Researcher: The target is a bacterial PqqD family protein, or possibly one domain of it, and the binder is a nanobody.

Target sequence: MKFLNKYSSTSQLTKRQALTLIPVKNIESSEEILNSGVVVIRYPVTMRPWIAKWIQRFKEPSPQIGSRKLQLDSLGTEVWKMIDGKRSVRDIVDTFAETHQLEGREAEVAVTQFLRNLGKRGLIGLQG

Starting nanobody: EVQLVESGGGLVQAGGSLRLSCVASGITFLSYNMAWYRQPPGNERDWVATILPSYTIYADSVKGRFTVSRDNAKNTLYLQMNSLEPEDTATYYCWDKNRKIWGQGTLVTVSS

Backbone model:
Amino acid sequence: MKFLNKYSSTSQLTKRQALTLIPVKNIESSEEILNSGVVVIRYPVTMRPWIAKWIQRFKEPSPQIGSRKLQLDSLGTEVWKMIDGKRSVRDIVDTFAETHQLEGREAEVAVTQFLRNLGKRGLIGLQG
Amino acid sequence: EVQLVESGGGLVQAGGSLRLSCVASGITFLSYNMAWYRQPPGNERDWVATILPSYTIYADSVKGRFTVSRDNAKNTLYLQMNSLEPEDTATYYCWDKNRKIWGQGTLVTVSS
């Protein structure tokens, strides 16, 4: 099982290889749909070890385990809703292209740019 | 008769900015699905950006530097080009994706 880390490890996959993988949402994330129809993702943030070590030095009884929100735009909301743990990236690209009457390159750029950004944040991984 | 006419091209120094316009005539409303393409000298047309009702999609080479917008009251599509580089030198075309018509093109030359 291959996971996208936000760091350099995902740069080893070709774009063609990544298209066959299946994106999955981070199970620790949650989502809220605003009245505008836009999705907001809430997810936990893991402290970097040096920050956690610094907080422990002050002997605070509860080091802060933070959470963050990411508000998606309309494109991100639509793609996010297609991530079901069953569709490959290629399936999502093809569906997006058909829905919007886009050529393959336009749809591929839109979908892969969004998925890459989510992967960098740890909000999704790719499964084979 | 539906026509697309681009304007706003010209000579600009690297790092400069230009705003292109694409005015549609012969129709009462711009198509929802419009795009910008460019053709560098001696090369094939290359996709720049696509505007849909709810989003705009940019090629990686221009993302962050170029912005597409529209003014439906004026039947006009815009391309704001910032941080121009010599590689941006091309004839720029607007494309109506629904009607499948090209504009005439406007030449942008970026000198270094």
């Amino acid at each position: 099982m291959k996971f996208l880390n936000k760091y350099s490890s995902t740069s080893q996959l070709t774009k063609r290889q990544a298209l066959t993988l299946i994106p999955v949402k981070n199970i620790e994330s949650s989502e809220e749909i605003l009245n505008s129809g836009v999705v907001v993702i809430r997810y936990p943030v893991t402290m970097r070890p040096w920050i956690a070590k610094w907080i422990q030095r002050f002997k605070e009884p509860s080091p802060q385990i933070g959470s963050r929100k990411l508000q998606l735009d309309s494109l991100g909301t639509e793609v996010w809703k297609m991530i079901d743990g069953k569709r490959s990236v290629r399936d999502i690209v093809d569906t997006f292209a058909e829905t919007h009457q886009l050529e393959g390159r336009e749809a591929e750029v839109a979908v892969t740019q969004f998925l890459r950004n989510l992967g960098k944040r740890g909000l999704i991984g790719l499964q084979g | 008769e539906v026509q697309l006419v681009e304007s706003g091209g010209g000579l600009v120094q690297a790092g400069g900015s230009l705003r292109l316009s694409c005015v549609a005539s012969g129709i009462t409303f711009l198509s929802y699905n419009m795009a910008w393409y460019r053709q560098p000298p001696g090369n094939e047309r290359d996709w720049v950006a696509t505007i849909l009702p709810s989003y705009t999609i940019y090629a990686d080479s221009v993302k962050g530097r170029f912005t597409v917008s529209r003014d439906n009251a004026k039947n006009t599509l815009y391309l704001q080009m910032n941080s121009l580089e010599p590689e941006d030198t091309a004839t720029y075309y607007c494309w109506d994706k629904n009607r499948k018509i090209w504009g005439q093109g406007t030449l942008v030359t970026v000198s270094s």

Where does the nanobody sit?

Modeller: On a largely helical patch of the target, where Leu75 and Phe96 offer hydrophobic surface near the charged Glu103, Arg105 and Glu106. Numbering is sequential along each chain and follows no antibody scheme. All the structures are computed, and every verdict on binding comes from a prediction rather than a measurement.

Researcher: Call the best design so far the reference, and make each variant from it. What does Thr50His in CDR2 do?

Modeller: It is expected to reduce affinity sharply. Thr50 hydrogen-bonds to the target's Glu106 and rests against it, whereas the histidine variant cannot be placed reliably on the target. The ring may be too bulky for the space that threonine fills.

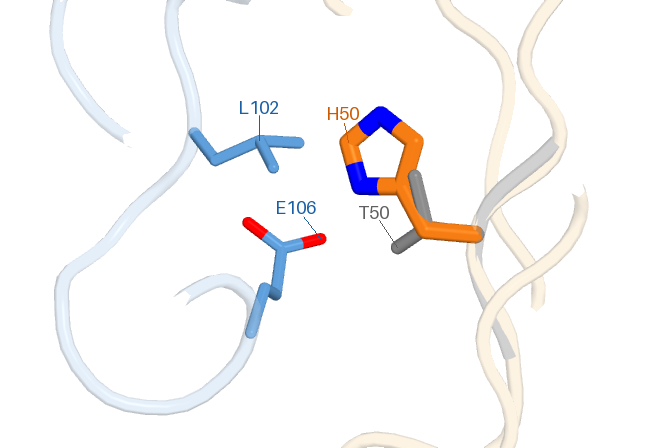
Thr50His overlaid on the earlier pose near Leu102 and Glu106, with the old side chain gray, the new one orange and target residues blue. These views use one predicted model apiece and draw its polar contacts as dashes; some don't hold up in repeat predictions, and the text doesn't count them.

Researcher: What about Tyr32Asn in CDR1 together with Lys97Arg in CDR3?

Modeller: Predicted binding is improved, and this variant becomes the reference. Lys97 forms a salt bridge with the target's Glu106, while arginine's broader charged group reaches Glu103 as well. The binder's Thr50 loses its packing against Glu106, and position 32 has no lasting contact with either side chain. Arginine is the plausible cause, but the mutations are not tested separately.

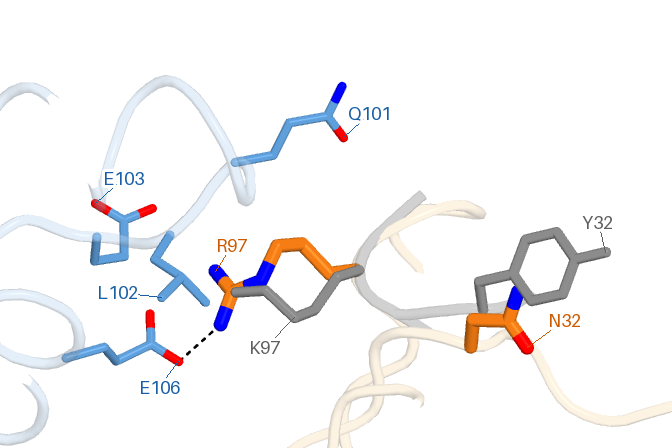
Lys97Arg and Tyr32Asn, with target residues Gln101, Leu102, Glu103 and Glu106.

Researcher: And Tyr55Trp in CDR2?

Modeller: The predicted effect is strongly positive, so it is carried forward. Tyrosine lies against the target's Ser74, Leu75 and Phe96 and hydrogen-bonds to Glu78. Tryptophan keeps Leu75 and Phe96, extends to Gly76, Ala110 and Phe114, and hydrogen-bonds to Asp73 instead. The binder's Leu52 also shifts from His100 onto Leu75 and Phe96, and its Tyr37 settles against Glu103. The larger ring seems to fill a hydrophobic pocket better, outweighing the hydrogen bonds that the binder's Tyr58 and Asp60 lose with the target's Gln113.

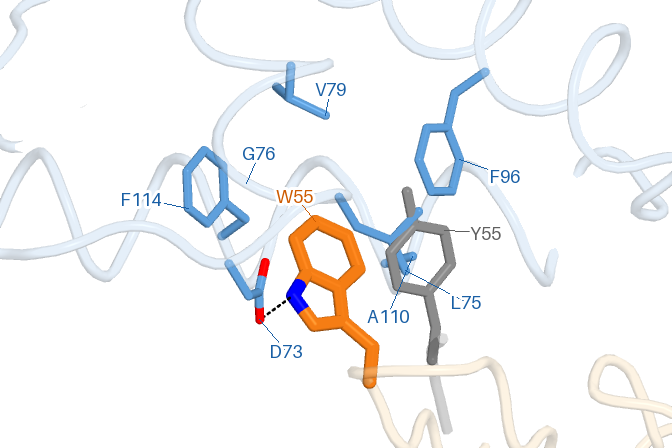
Tyr55Trp among target residues Asp73, Leu75, Phe96, Ala110 and Phe114.

Researcher: How does Ser54Tyr, next door, fare?

Modeller: Predicted binding is greatly reduced. Serine nestles against the target's Asp73, but tyrosine finds no stable partner, and the binder's Tyr37 loses its hydrogen bond and packing with the target's Glu103. A large ring here may disturb how the whole nanobody sits.

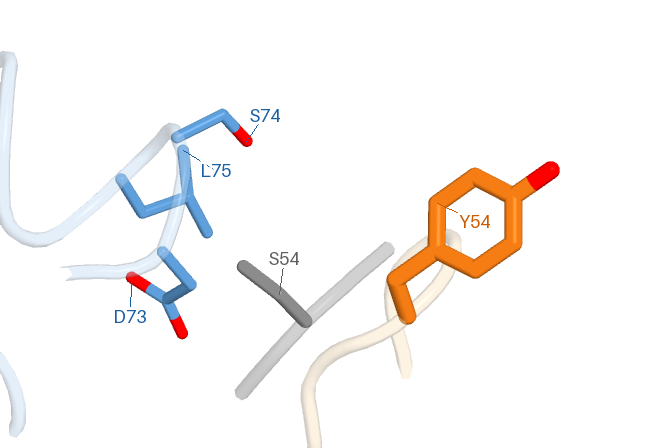
Ser54Tyr beside target residues Asp73, Ser74 and Leu75.

Researcher: What happens with Thr28Pro in CDR1?

Modeller: Predicted binding is essentially unchanged. Neither side chain makes lasting contact with the target, and the reference stays.

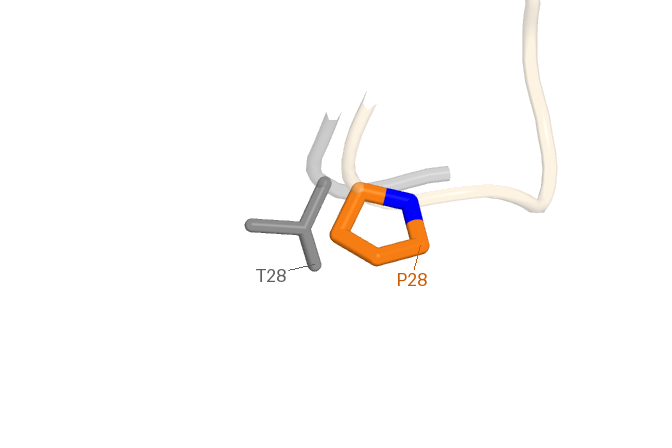
Thr28Pro, with no target residue near enough to draw.

Researcher: Suppose Trp55Tyr is combined with Ala59Arg, both in CDR2.

Modeller: That is expected to reduce affinity substantially. Tyrosine returns to the target's Ser74 and Glu78, giving up Asp73, Gly76, Ala110 and Phe114, and the binder's Leu52 leaves Leu75. Ala59 only grazes the target's Arg105, and arginine brings a like charge close to it. The earlier comparison at position 55 suggests that losing tryptophan explains much of the drop. Repulsion may add to it, but its share is unknown.

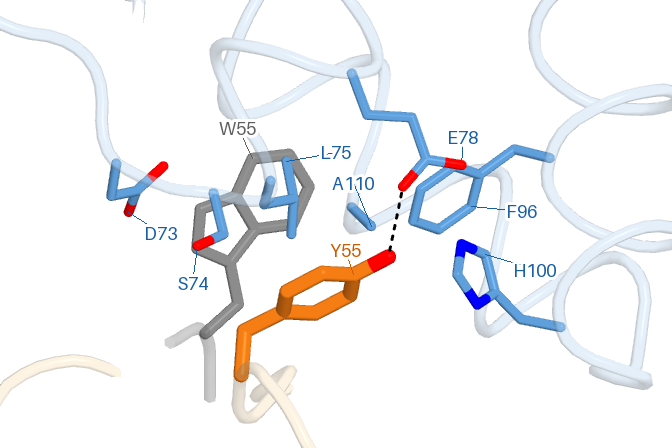
Trp55Tyr near target residues Asp73, Leu75, Glu78, Phe96 and His100.

Researcher: What does Asn98Ile do in CDR3?

Modeller: The predicted effect is neutral. Asparagine has no regular partner, and isoleucine merely brushes the target's Gln101. The binder's Lys100 gains a hydrogen bond to Gln101, but with no clear benefit the mutation is not kept.

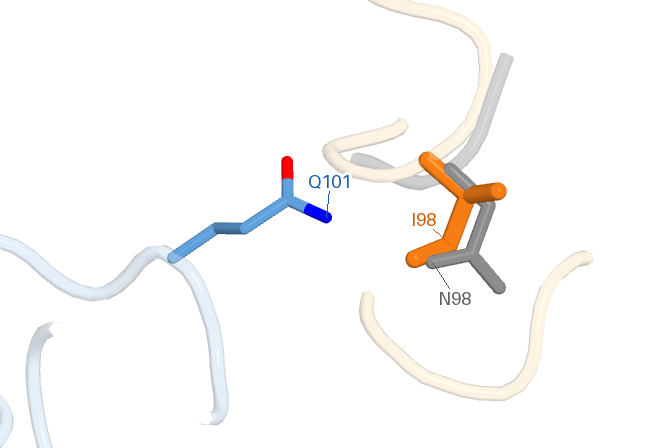
Asn98Ile beside the target's Gln101.

Researcher: And Trp55Ser?

Modeller: The predicted effect is strongly negative. Of tryptophan's partners on the target, serine retains only Leu75, and the binder's Leu52 comes away from Phe96 and Leu102. New hydrogen bonds, from the binder's Trp47 to Glu106 and from its Asp60 to Gln113, apparently cannot make up for the emptied pocket.

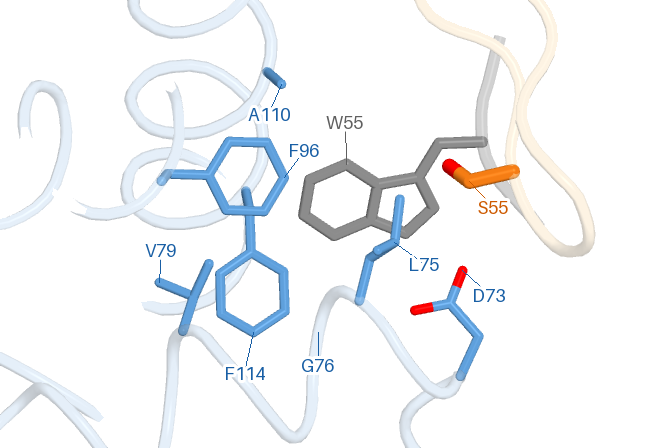
Trp55Ser among target residues Asp73, Leu75, Phe96, Ala110 and Phe114.

Researcher: How about Tyr58Gln in CDR2?

Modeller: Affinity is expected to stay about the same. Tyrosine and glutamine both just skim the target's Val109, so the ring seems to contribute little. The reference keeps tyrosine.

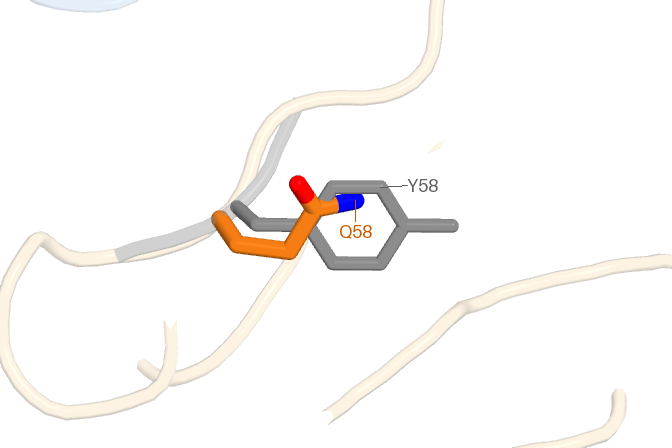
Tyr58Gln, with no target residue within drawing range.

Researcher: What follows from Ala59Tyr?

Modeller: No real change in predicted binding, so it is left out. Tyrosine, like alanine, makes only glancing contact with the target's Arg105. There appears to be room for bulk here, but no reward for it.

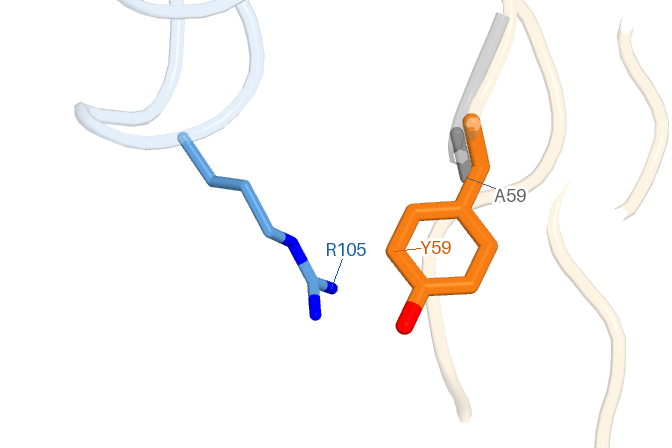
Ala59Tyr near the target's Arg105.

Researcher: What about Pro53Gly in CDR2?

Modeller: It is expected to enhance affinity, and the variant becomes the reference. Neither residue holds a contact with the target, but the neighbours adjust: the binder's Leu52 trades the target's Leu102 for His100, and its Ser54 stops packing against Asp73, although a hydrogen bond joins them. Replacing rigid proline with flexible glycine may let the loop settle better, though the contacts alone do not explain the gain.

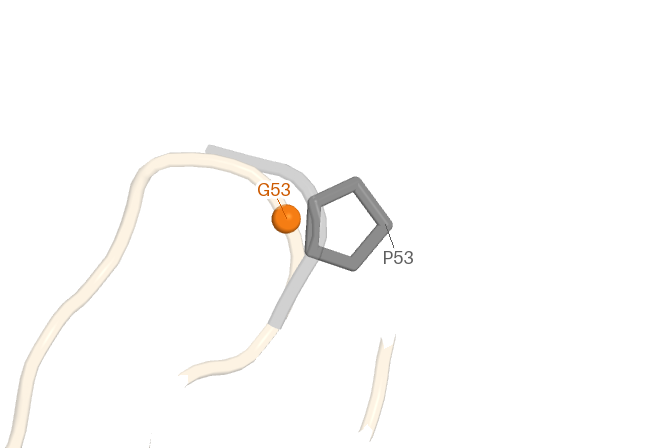
Pro53Gly, with no target residue close enough to show.

Researcher: How does Trp55Val compare with that reference?

Modeller: Predicted binding is much reduced. Valine touches only the target's Leu75, and the binder's Leu52 and Ser54 lose Phe96 and Asp73 respectively. A hydrogen bond from the binder's Lys63 to Gln113 does not compensate. Valine is hydrophobic, but probably too short to span the pocket, and its side chain cannot donate a hydrogen bond.

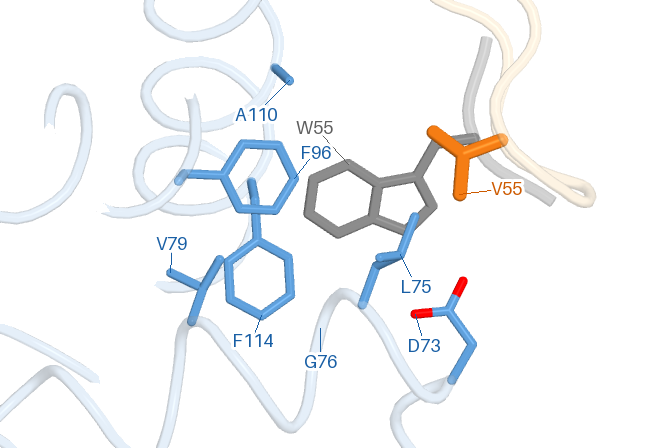
Trp55Val among target residues Asp73, Leu75, Phe96, Ala110 and Phe114.

Researcher: And Leu52Ala in CDR2?

Modeller: A large loss of affinity is predicted. Leucine fits against the target's Leu75, Phe96 and His100, while alanine scarcely reaches Leu75. Since the binder's Trp55 also uses Leu75 and Phe96, the two side chains seem to form a shared hydrophobic core, in which a methyl group leaves a gap.

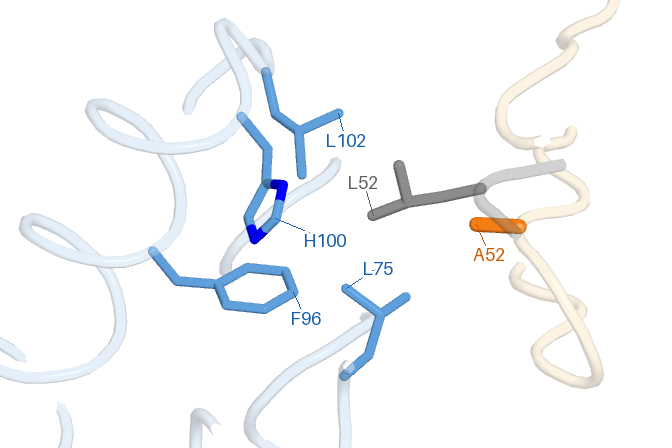
Leu52Ala facing target residues Leu75, Phe96, His100 and Leu102.

Researcher: What does Thr56Arg do in the same loop?

Modeller: It leaves predicted binding about level and is not retained. Threonine's backbone hydrogen bond to the target's Gln113 gives way to a faint contact, and the binder's Trp55 loses Gly76, while its Lys100 gains a hydrogen bond to Gln101. These small shifts may cancel.

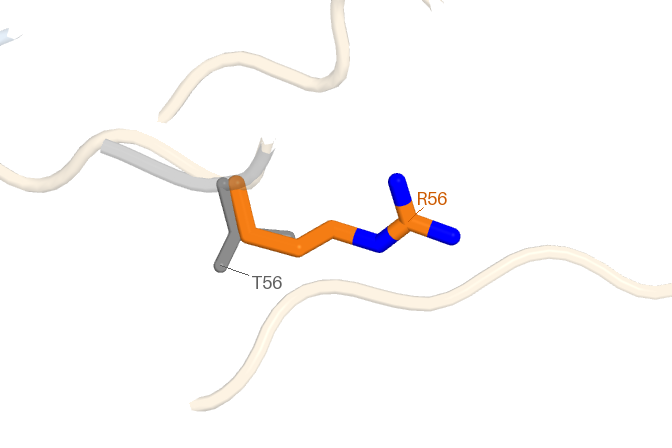
Thr56Arg, with no target residue near enough to appear.

Researcher: What if Leu52Pro comes with Arg97Ile?

Modeller: The predicted effect is heavily negative, and no dependable binding pose emerges. In the reference, Leu52 covers the target's Leu75, Phe96 and His100, while Arg97 lies along Gln101 and Leu102 and pairs with Glu106. Proline could distort CDR2, and isoleucine cannot form a salt bridge. Either or both could be responsible.

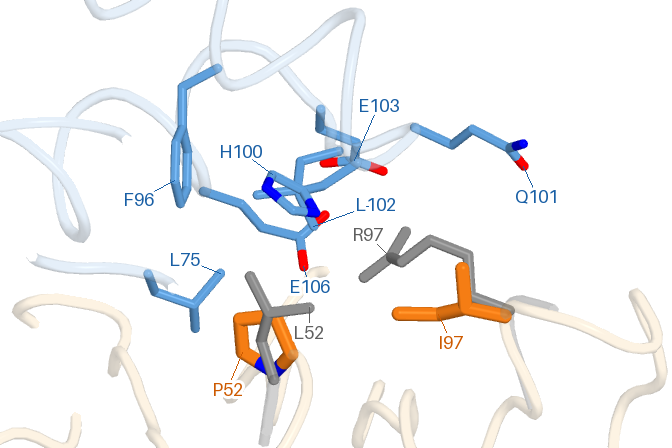
Arg97Ile and Leu52Pro overlaid on the earlier pose, with target residues Leu75, Phe96, His100, Leu102 and Glu106.

Researcher: And Ile57Val with Tyr58Arg, both in CDR2?

Modeller: Predicted binding holds steady, and the reference stands. Valine preserves isoleucine's packing against the target's Val109 and Ala110, so a slightly smaller branched side chain seems sufficient. Arginine, like tyrosine, hardly meets Val109.

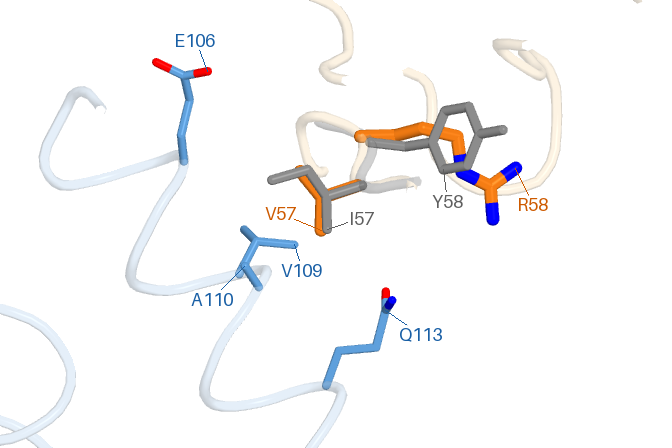
Ile57Val and Tyr58Arg near target residues Glu106, Val109, Ala110 and Gln113.

Researcher: What about Trp55Lys?

Modeller: It is expected to reduce affinity markedly. Lysine forms a salt bridge with the target's Asp73 and still touches Leu75, but loses Gly76, Phe96, Ala110 and Phe114. The binder's Ser54 also loses its hydrogen bond to Asp73. A charge pair is apparently a poor substitute for broad aromatic packing here.

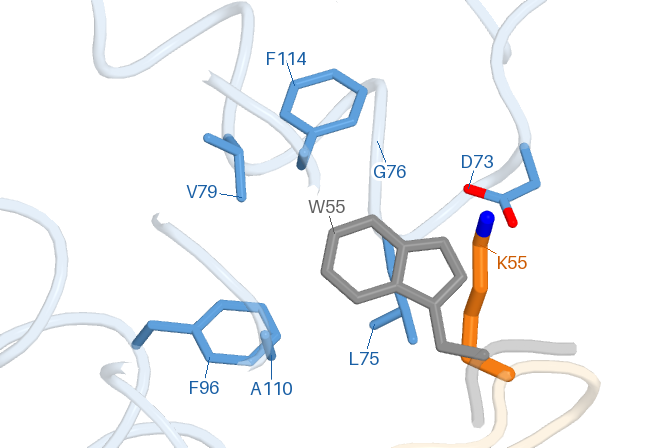
Trp55Lys among target residues Asp73, Leu75, Phe96, Ala110 and Phe114.

Researcher: Which design comes out best overall?

Modeller: The one carrying Tyr32Asn, Pro53Gly, Tyr55Trp and Lys97Arg. Its predicted binding is far better than the starting nanobody's, and its interface is modelled with confidence.

Final sequence: EVQLVESGGGLVQAGGSLRLSCVASGITFLSNNMAWYRQPPGNERDWVATILGSWTIYADSVKGRFTVSRDNAKNTLYLQMNSLEPEDTATYYCWDRNRKIWGQGTLVTVSS

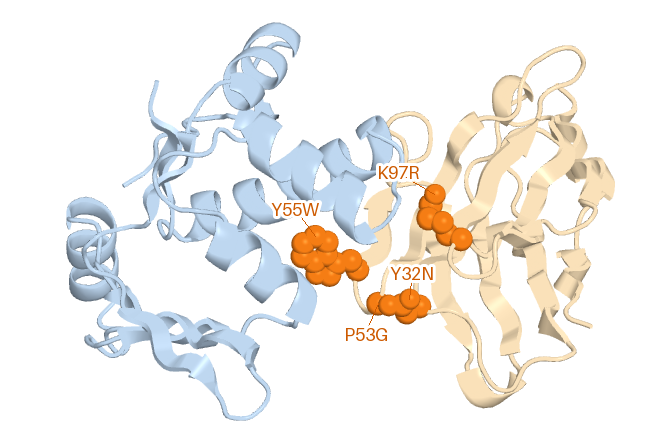
The final complex, with the target pale blue, the binder pale orange and side chains that differ from the start as orange spheres.

Researcher: So what does this target want from a binder?

Modeller: Above all, the predictions favor a filled hydrophobic pocket. Tryptophan at binder position 55 spans the target's Leu75, Phe96, Ala110 and Phe114 while hydrogen-bonding to Asp73, and leucine at 52 completes the packing. Around them, the predictions favor glycine over proline at 53, a small polar residue at 54 for Asp73, and threonine at 50 for Glu106. Arginine at 97 suits the target's acidic Glu106 region, although it was introduced alongside another mutation.

Isoleucine or valine at 57 covers the target's Val109 and Ala110. The binder's framework adds Tyr37 against Glu103, Asp46 paired with Arg105, and Trp47 over Arg105, Glu106 and Val109, though none of these is tested by mutation. Binder positions 28, 56, 58 and 98 tolerate the substitutions tried, as does 59 with tyrosine. The predictions argue against shrinking 52 or 55, trading tryptophan for a charge, or putting bulky rings at 50 or 54, and they suggest caution with a positive charge beside the target's Arg105.